Designing a nanobody against a bacterial ribonuclease P protein

The target was the protein component of ribonuclease P from Bacteroidales, part of the enzyme that trims precursor tRNAs. The site was a largely helical surface, with neighbouring loops, that mixed hydrophobic side chains with glutamines, histidines and charged residues.

Target sequence: MADARPHSLPKSERLCSRKALQRLFTGSRRSVSVFPIRAVFAGSEKPGIRILVSVGKRHFKRAVRRNRVKRQLREAYRLNKQILRDWEGGLDIAFLWNTAEILPTRAVMLKMQHLLHRIHESASPAK

Starting nanobody: EVQLVESGGGLVQPGGSLRLSCVGSGRIDSLLFMGWYRQAPGQEPEFLARIYESGSTYYADSVKGRFTISRDLAKSTVYLQMDYLKPEDTAVYYCNALELGYTNIAWGQGTQVTVSS

In silico complex, binder last:
């Protein structure tokens, strides 16, 4: 059995609403990190999973460098988002880049894999 | 990428028990997770249980209390203990896993479980 489109990232999965962003950062939320990526996430009333990526000016002064890292993060998420396929209910996630270095694309992919795994594991009760 | 082989399915009476096994082709302690799904004819696959790299477990509400996922790292095997089986549990049961560095979830071929009088 296989998802017909396991790696797509349609527009509906992009967190772009200012209102949704404010709820993410002002309500109950959780955070996990796999350096250099930090994820801030919270449940959402809207079904499905939405993401955004954030790369700050304090790390890269030039927009072209920030956009390059944003593309790496989106691609890494797109390739690994099936890790979250069984998350019940809605979920909003912001991925925050926390280094001044640009990493190889495969390194970003592996970090995102670990990060998504830890997000999903947070749904399990503590043992 | 990891190869998975399920076994242990069969015919069982209502109220009975079965233990399914899923053997991985290498060490399973490098997998991010392993888990179990089932699919009855004409239905969407149903999540049952997942065991994470840490050893933590998670269960679907429909099977919580009746099914137990566990693993034996030395045998590269994940188990699904199924107790108090009902006719509604009749399905093909699939093991899956995600190996670090791979972008697709690996699936086994499935093992049939039939619960009938």
């Amino acid at each position: 059995m296989a998802d017909a489109r396991p790696h797509s990232l349609p527009k509906s999965e992009r967190l772009c609403s200012r209102k949704a962003l404010q709820r993410l950062f002002t309500g109950s939320r959780r955070s996990v990190s796999v350096f250099p990526i930090r994820a801030v996430f919270a449940g959402s009333e809207k079904p499905g999973i939405r993401i955004l990526v954030s790369v700050g000016k304090r790390h890269f002064k030039r927009a072209v460098r920030r956009n390059r890292v944003k593309r790496q993060l989106r691609e890494a998420y797109r390739l690994n988002k099936q890790i979250l396929r069984d998350w019940e209910g809605g979920l909003d996630i912001a991925f925050l880049w926390n280094t001044a270095e640009i990493l190889p694309t495969r390194a970003v992919m592996l970090k995102m894999q670990h990060l998504l795994h830890r997000i999903h594991e947070s749904a399990s009760p503590a043992k | 990428e990891v190869q998975l082989v399920e076994s242990g399915g069969g015919l069982v009476q209502p109220g009975g028990s079965l233990r399914l096994s899923c053997v991985g082709s290498g060490r399973i302690d490098s997998l991010l997770f392993m888990g179990w799904y089932r699919q009855a004819p004409g239905q969407e696959p149903e999540f049952l249980a997942r065991i994470y790299e840490s050893g933590s477990t998670y269960y679907a509400d429909s099977v919580k209390g009746r099914f137990t996922i566990s693993r034996d790292l030395a045998k590269s095997t994940v188990y699904l203990q199924m107790d108090y089986l009902k006719p509604e549990d009749t399905a093909v049961y699939y093991c899956n896993a995600l190996e670090l560095g791979y972008t697709n979830i690996a699936w086994g071929q499935g093992t049939q479980v039939t619960v009938s009088s």

All structures and binding effects described here were computed estimates, which only experiments could confirm. Residues are numbered sequentially along each chain, without an antibody numbering scheme. Each variant was made from, and compared with, the best design so far, called the reference. Mutations always refer to the binder.

With S54K in place, the target was predicted to be engaged less well than by the reference, the starting design. S54, in CDR2, had hydrogen-bonded to target E121. Lysine might have paired with that glutamate, but the variant had no reliable pose to show why it fared worse. Serine stayed.

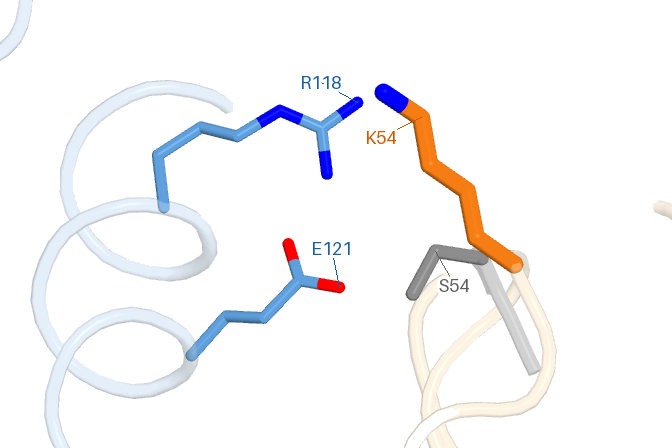
S54K near target R118 and E121, with the old side chain gray, the new one orange and target residues blue. Each close-up shows one of several predicted models, with close polar atoms joined by dashes; the description keeps to bonds found in a majority of the models.

Carrying Y52F, the binder was expected to bind about as before. Phenylalanine kept this CDR2 residue against target H117, H120 and E121 but gave up the hydrogen bonds to H120, while binder Y37 gained one to target R85. The hydroxyl seemed dispensable, though the reference kept it.

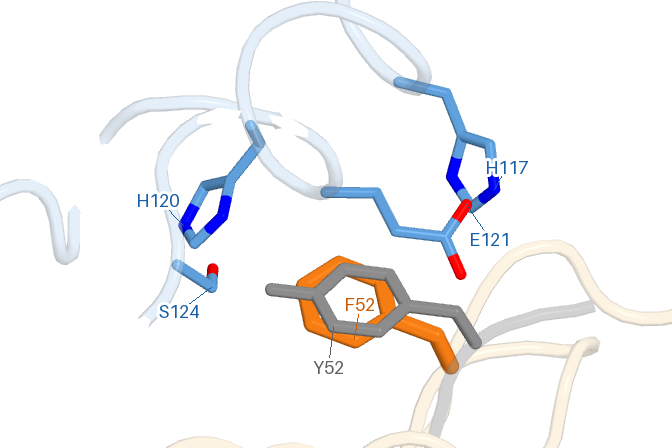
Y52F near target H117, H120, E121 and S124.

F33T left the binder's predicted hold looser. F33, in CDR1, had rested against target I83, and the variant could not be placed with confidence. A small, polar threonine probably could not cover that hydrophobic side chain, and the mutation was dropped.

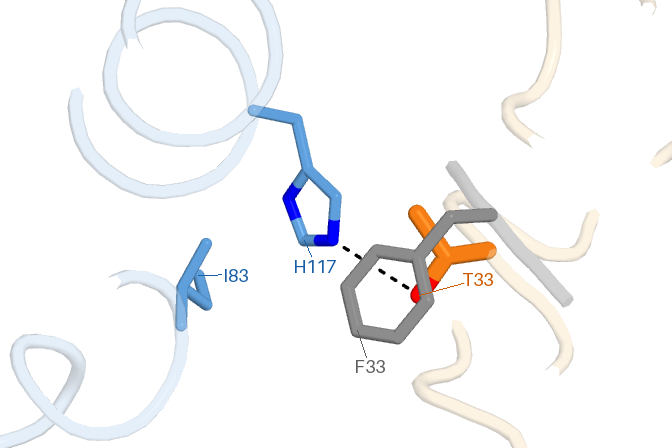
F33T near target I83 and H117.

Following E53D, the binder was predicted to bind more tightly. The CDR2 glutamate had only grazed target H117, whereas aspartate hydrogen-bonded to it. The shorter side chain apparently placed its carboxylate well enough to outweigh the nearby negative charge of target E121. This variant became the reference.

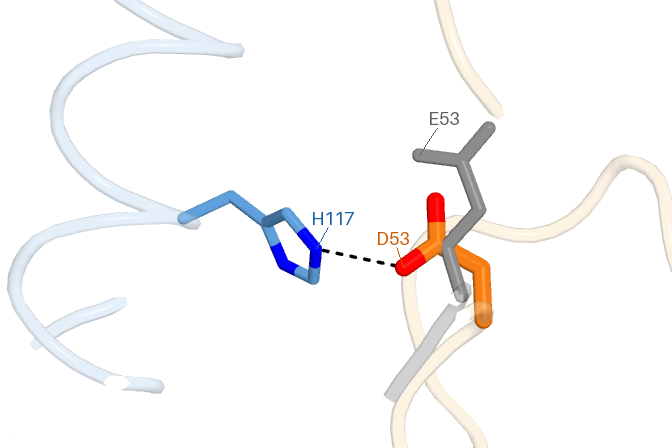
E53D beside target H117.

In the model, L100I appeared to improve binding. Leucine, in CDR3, had lain against target H114, while isoleucine only brushed target Q113, so the contacts did not explain the gain. The mutation was carried forward.

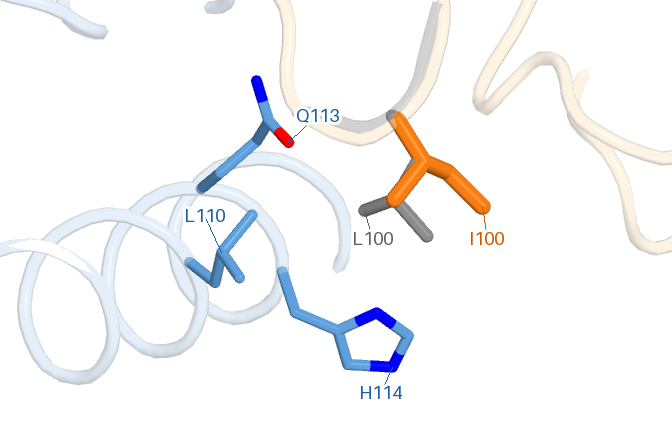
L100I near target L110, Q113 and H114.

Set against the reference, L32S with G101L was predicted to be far worse, and no dependable pose emerged. L32, in CDR1, had covered target Q113 and H117, and the backbone of G101, in CDR3, had hydrogen-bonded to Q113. Lost hydrophobic bulk or a crowded loop could have been responsible. Both mutations were discarded.

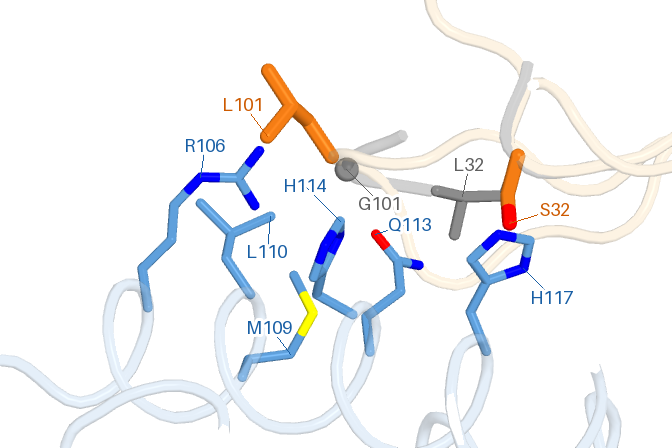
L32S and G101L laid onto the earlier design's pose, near target R106, M109, L110, Q113, H114 and H117.

With G55Q and Y58K in place, predicted engagement was far poorer, and the pose was uncertain. Within CDR2, G55 had made no lasting contact, but Y58 had lain across target H120, A123 and S124. Losing either the aromatic ring or glycine's backbone freedom might have mattered, and neither mutation was kept.

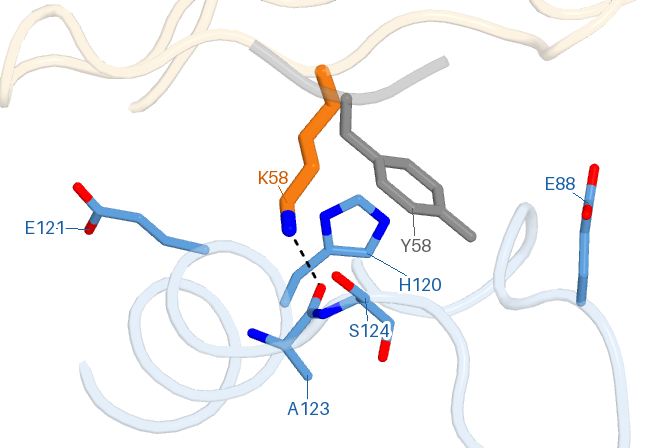
Y58K near target E88, H120, E121, A123 and S124.

Bearing Y102L, the binder was expected to bind much as before. This CDR3 position hydrogen-bonded to target Q113 through its backbone, which leucine did too, so the side chain seemed to matter little. Binder Y94 and N104 lost contacts with target M1 and H7 without evident cost. The reference stood.

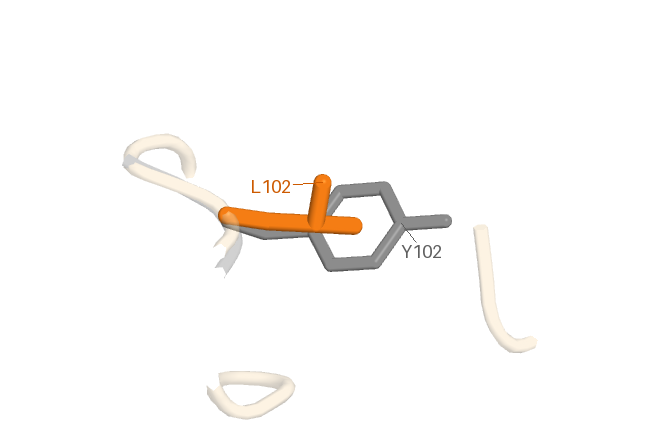
Y102L, with no target residue close enough to be drawn.

Y52L made the modelled hold far looser and left no trustworthy pose. Since phenylalanine had been tolerated, the missing hydrogen bonds to target H120 were an unlikely cause. Branched leucine perhaps fitted badly where a flat ring had lain along target H117, H120 and E121. It was set aside.

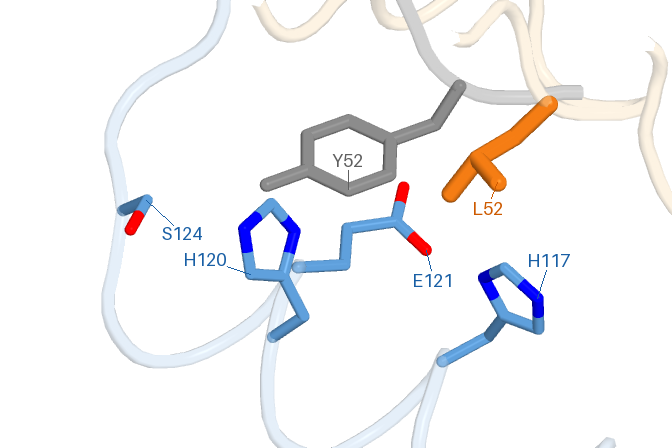
Y52L near target H117, H120, E121 and S124.

After I105F, tighter binding was predicted. Both side chains at this CDR3 position leaned on target Q82, and the broader ring plausibly covered the glutamine more fully. The variant became the reference.

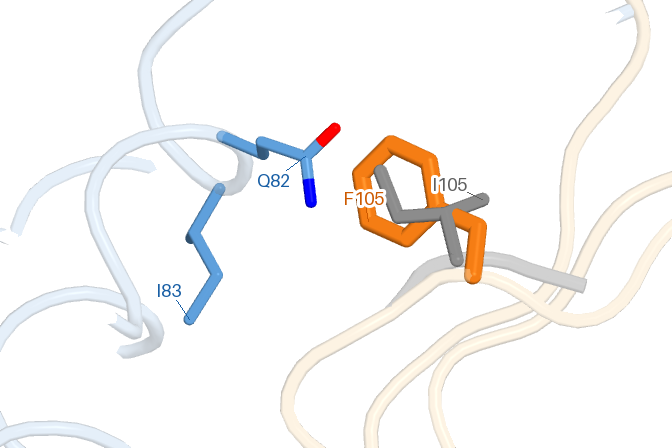
I105F near target Q82 and I83.

In the model, Y52F with G55A appeared to worsen binding. Phenylalanine again lost the hydrogen bonds to target H120, alanine scarcely reached target K127, and binder R50 and Y58 lost packing against target H120 and A123. Y52F alone had been neutral in an earlier reference, so suspicion fell on G55A, although it was never tested alone. Neither was retained.

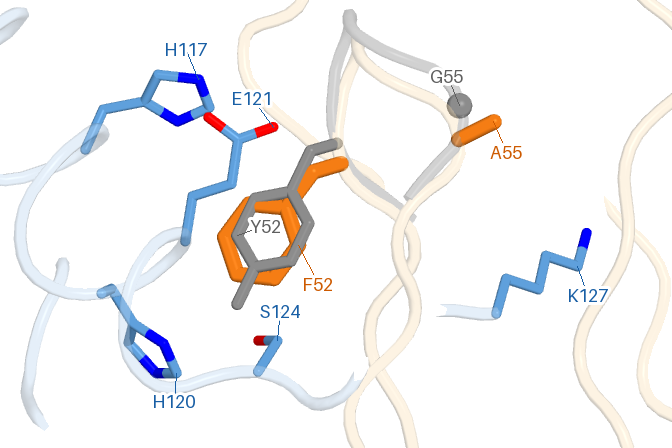
Y52F and G55A near target H117, H120, E121, S124 and K127.

Compared with the reference, Y52G was predicted to be better. Glycine gave up nearly all of tyrosine's contacts, but binder L32, F33 and R50 each gained an interaction with target H117. Removing the side chain may have let these neighbours close around the histidine. On that reading, a flat ring or an empty space suited the position, while leucine offered neither. Y52G was carried forward.

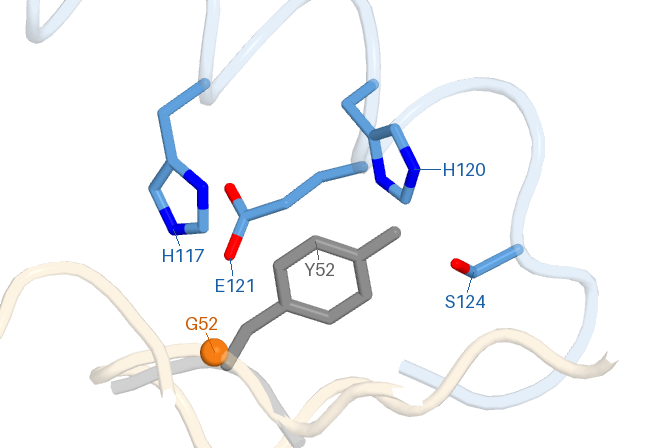
Y52G near target H117, H120, E121 and S124.

With S56D in place, the target was predicted to be engaged far less well, and the binder found no convincing pose. S56, in CDR2, had hydrogen-bonded to target E121. Aspartate would have set another negative charge beside that glutamate, with binder D53 already nearby, so repulsion was the likely cause. The mutation was dropped.

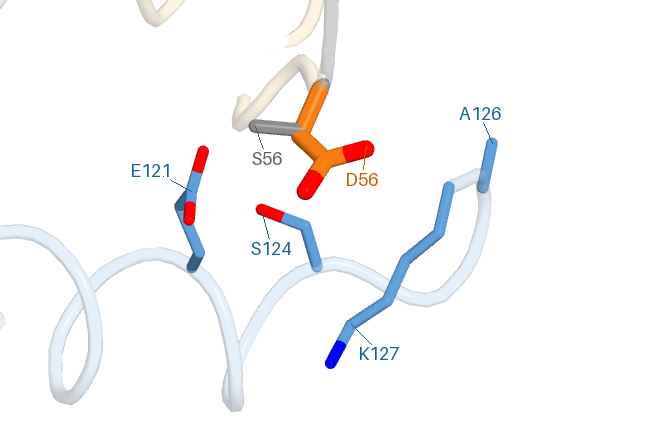
S56D laid onto the earlier design's pose, near target E121, S124, A126 and K127.

Carrying S54G, the binder was expected to bind about as readily as before, despite losing a hydrogen bond to target E121. That bond therefore seemed inessential, and the earlier setback with lysine more likely reflected its bulk or charge. The reference kept serine.

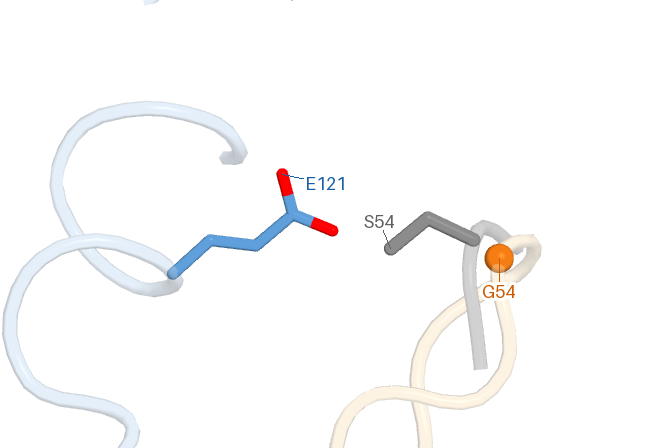
S54G beside target E121.

Y102N with F105D left the predicted hold about as it was. Asparagine preserved the backbone hydrogen bond to target Q113. Aspartate exchanged the ring's contact with target Q82 and R85 for a salt bridge to R85, while binder R50 and T103 lost hydrogen bonds to target H117 and H7. Gains and losses may have cancelled, and the reference was unchanged.

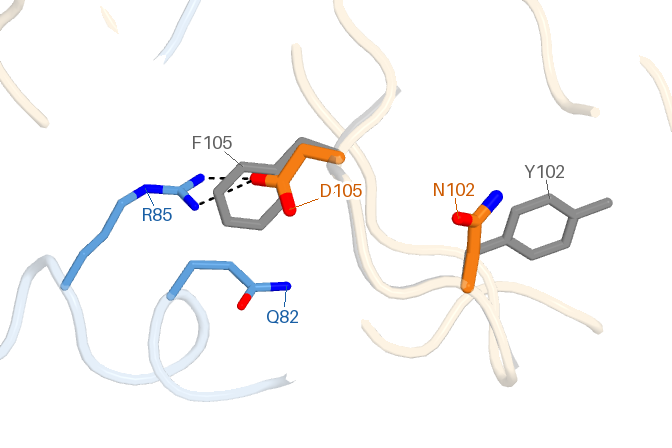
Y102N and F105D, shown with target Q82 and R85.

Following Y58L, the binder was predicted to bind less tightly. Leucine still met target H120 and A123 but traded contact with D86 for S124, and binder R50 and D61 lost hydrogen bonds to target H117 and E88. New contacts from binder L32 and Y37 evidently did not compensate. The broad aromatic ring seemed better suited here, and it stayed.

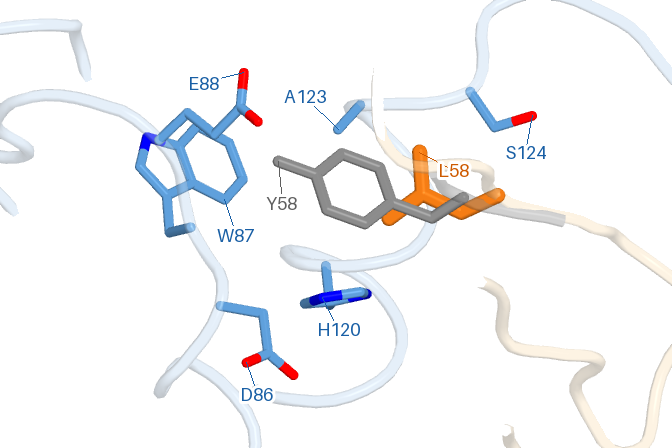
Y58L near target D86, W87, E88, H120, A123 and S124.

In the model, S56V with L98Y appeared to improve binding. Valine replaced the hydrogen bond to target E121 with nonpolar contact. Tyrosine, in CDR3, kept leucine's contact with target I83 and added a hydrogen bond to N80. Binder Y58 also gained contacts with target W87, E88 and P125. This comparison could not divide the credit, and both mutations entered the reference.

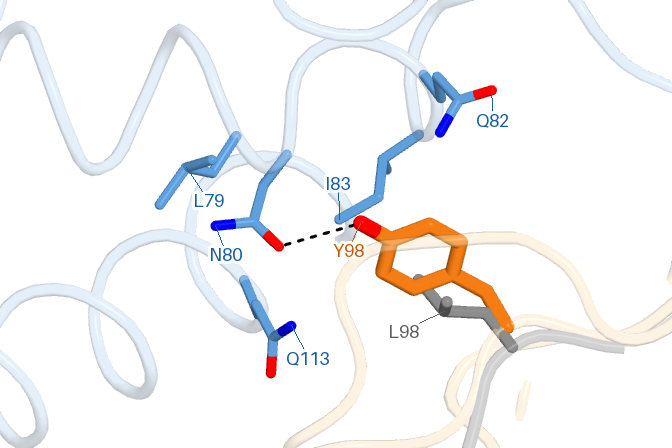
L98Y near target L79, N80, Q82, I83 and Q113.

Relative to that reference, the reversion V56S was predicted to be equivalent. Serine regained its hydrogen bond to target E121. Because L98Y remained, the preceding gain probably came mostly from the tyrosine, and either small, uncharged residue seemed adequate at position 56. The reference kept valine.

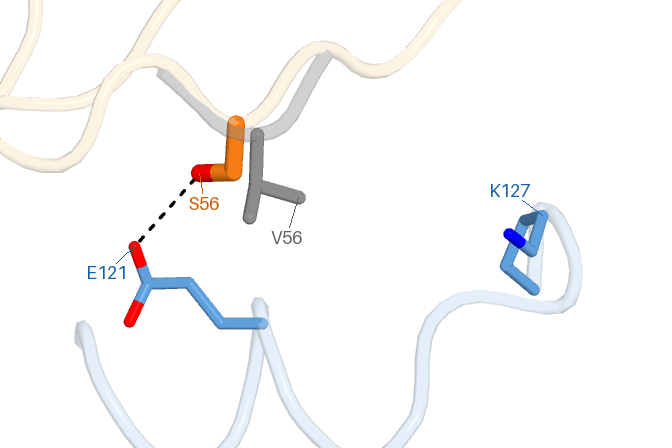
V56S near target E121 and K127.

The best design overall carried Y52G, E53D, S56V, L98Y, L100I and I105F. It was predicted to bind far better than the starting nanobody, with a confidently modelled interface.

Final nanobody: EVQLVESGGGLVQPGGSLRLSCVGSGRIDSLLFMGWYRQAPGQEPEFLARIGDSGVTYYADSVKGRFTISRDLAKSTVYLQMDYLKPEDTAVYYCNAYEIGYTNFAWGQGTQVTVSS

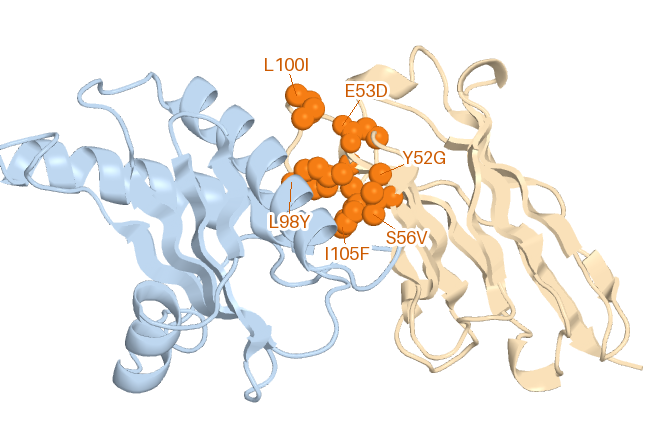
The final complex, with the target pale blue, the binder pale orange and side chains that differ from the start as orange spheres.

Taken together, the predictions favored a binder that surrounded target H117 with hydrophobic L32 and F33 and a short hydrogen-bond partner, D53, with glycine making room at position 52. They favored aromatic side chains at binder positions 33 and 98 over target I83, the latter with a hydroxyl for target N80, and at position 58 between target H120 and the loop around W87. Phenylalanine suited binder position 105 against target Q82, although an aspartate paired with target R85 was tolerated alongside Y102N. Isoleucine was preferred to leucine at position 100, for unclear reasons. Binder R50, never mutated, formed a salt bridge with target D86, and the backbone at binder positions 101 and 102 held target Q113, with several side chains accepted at 102.

Near target E121, the predictions favored small, uncharged residues at binder positions 54 and 56. They disfavored lysine at 54, aspartate at 56, leucine at 52 or 58, and threonine at 33. Replacing binder L32, G55 or G101 also looked risky, though those positions were only changed in paired mutations.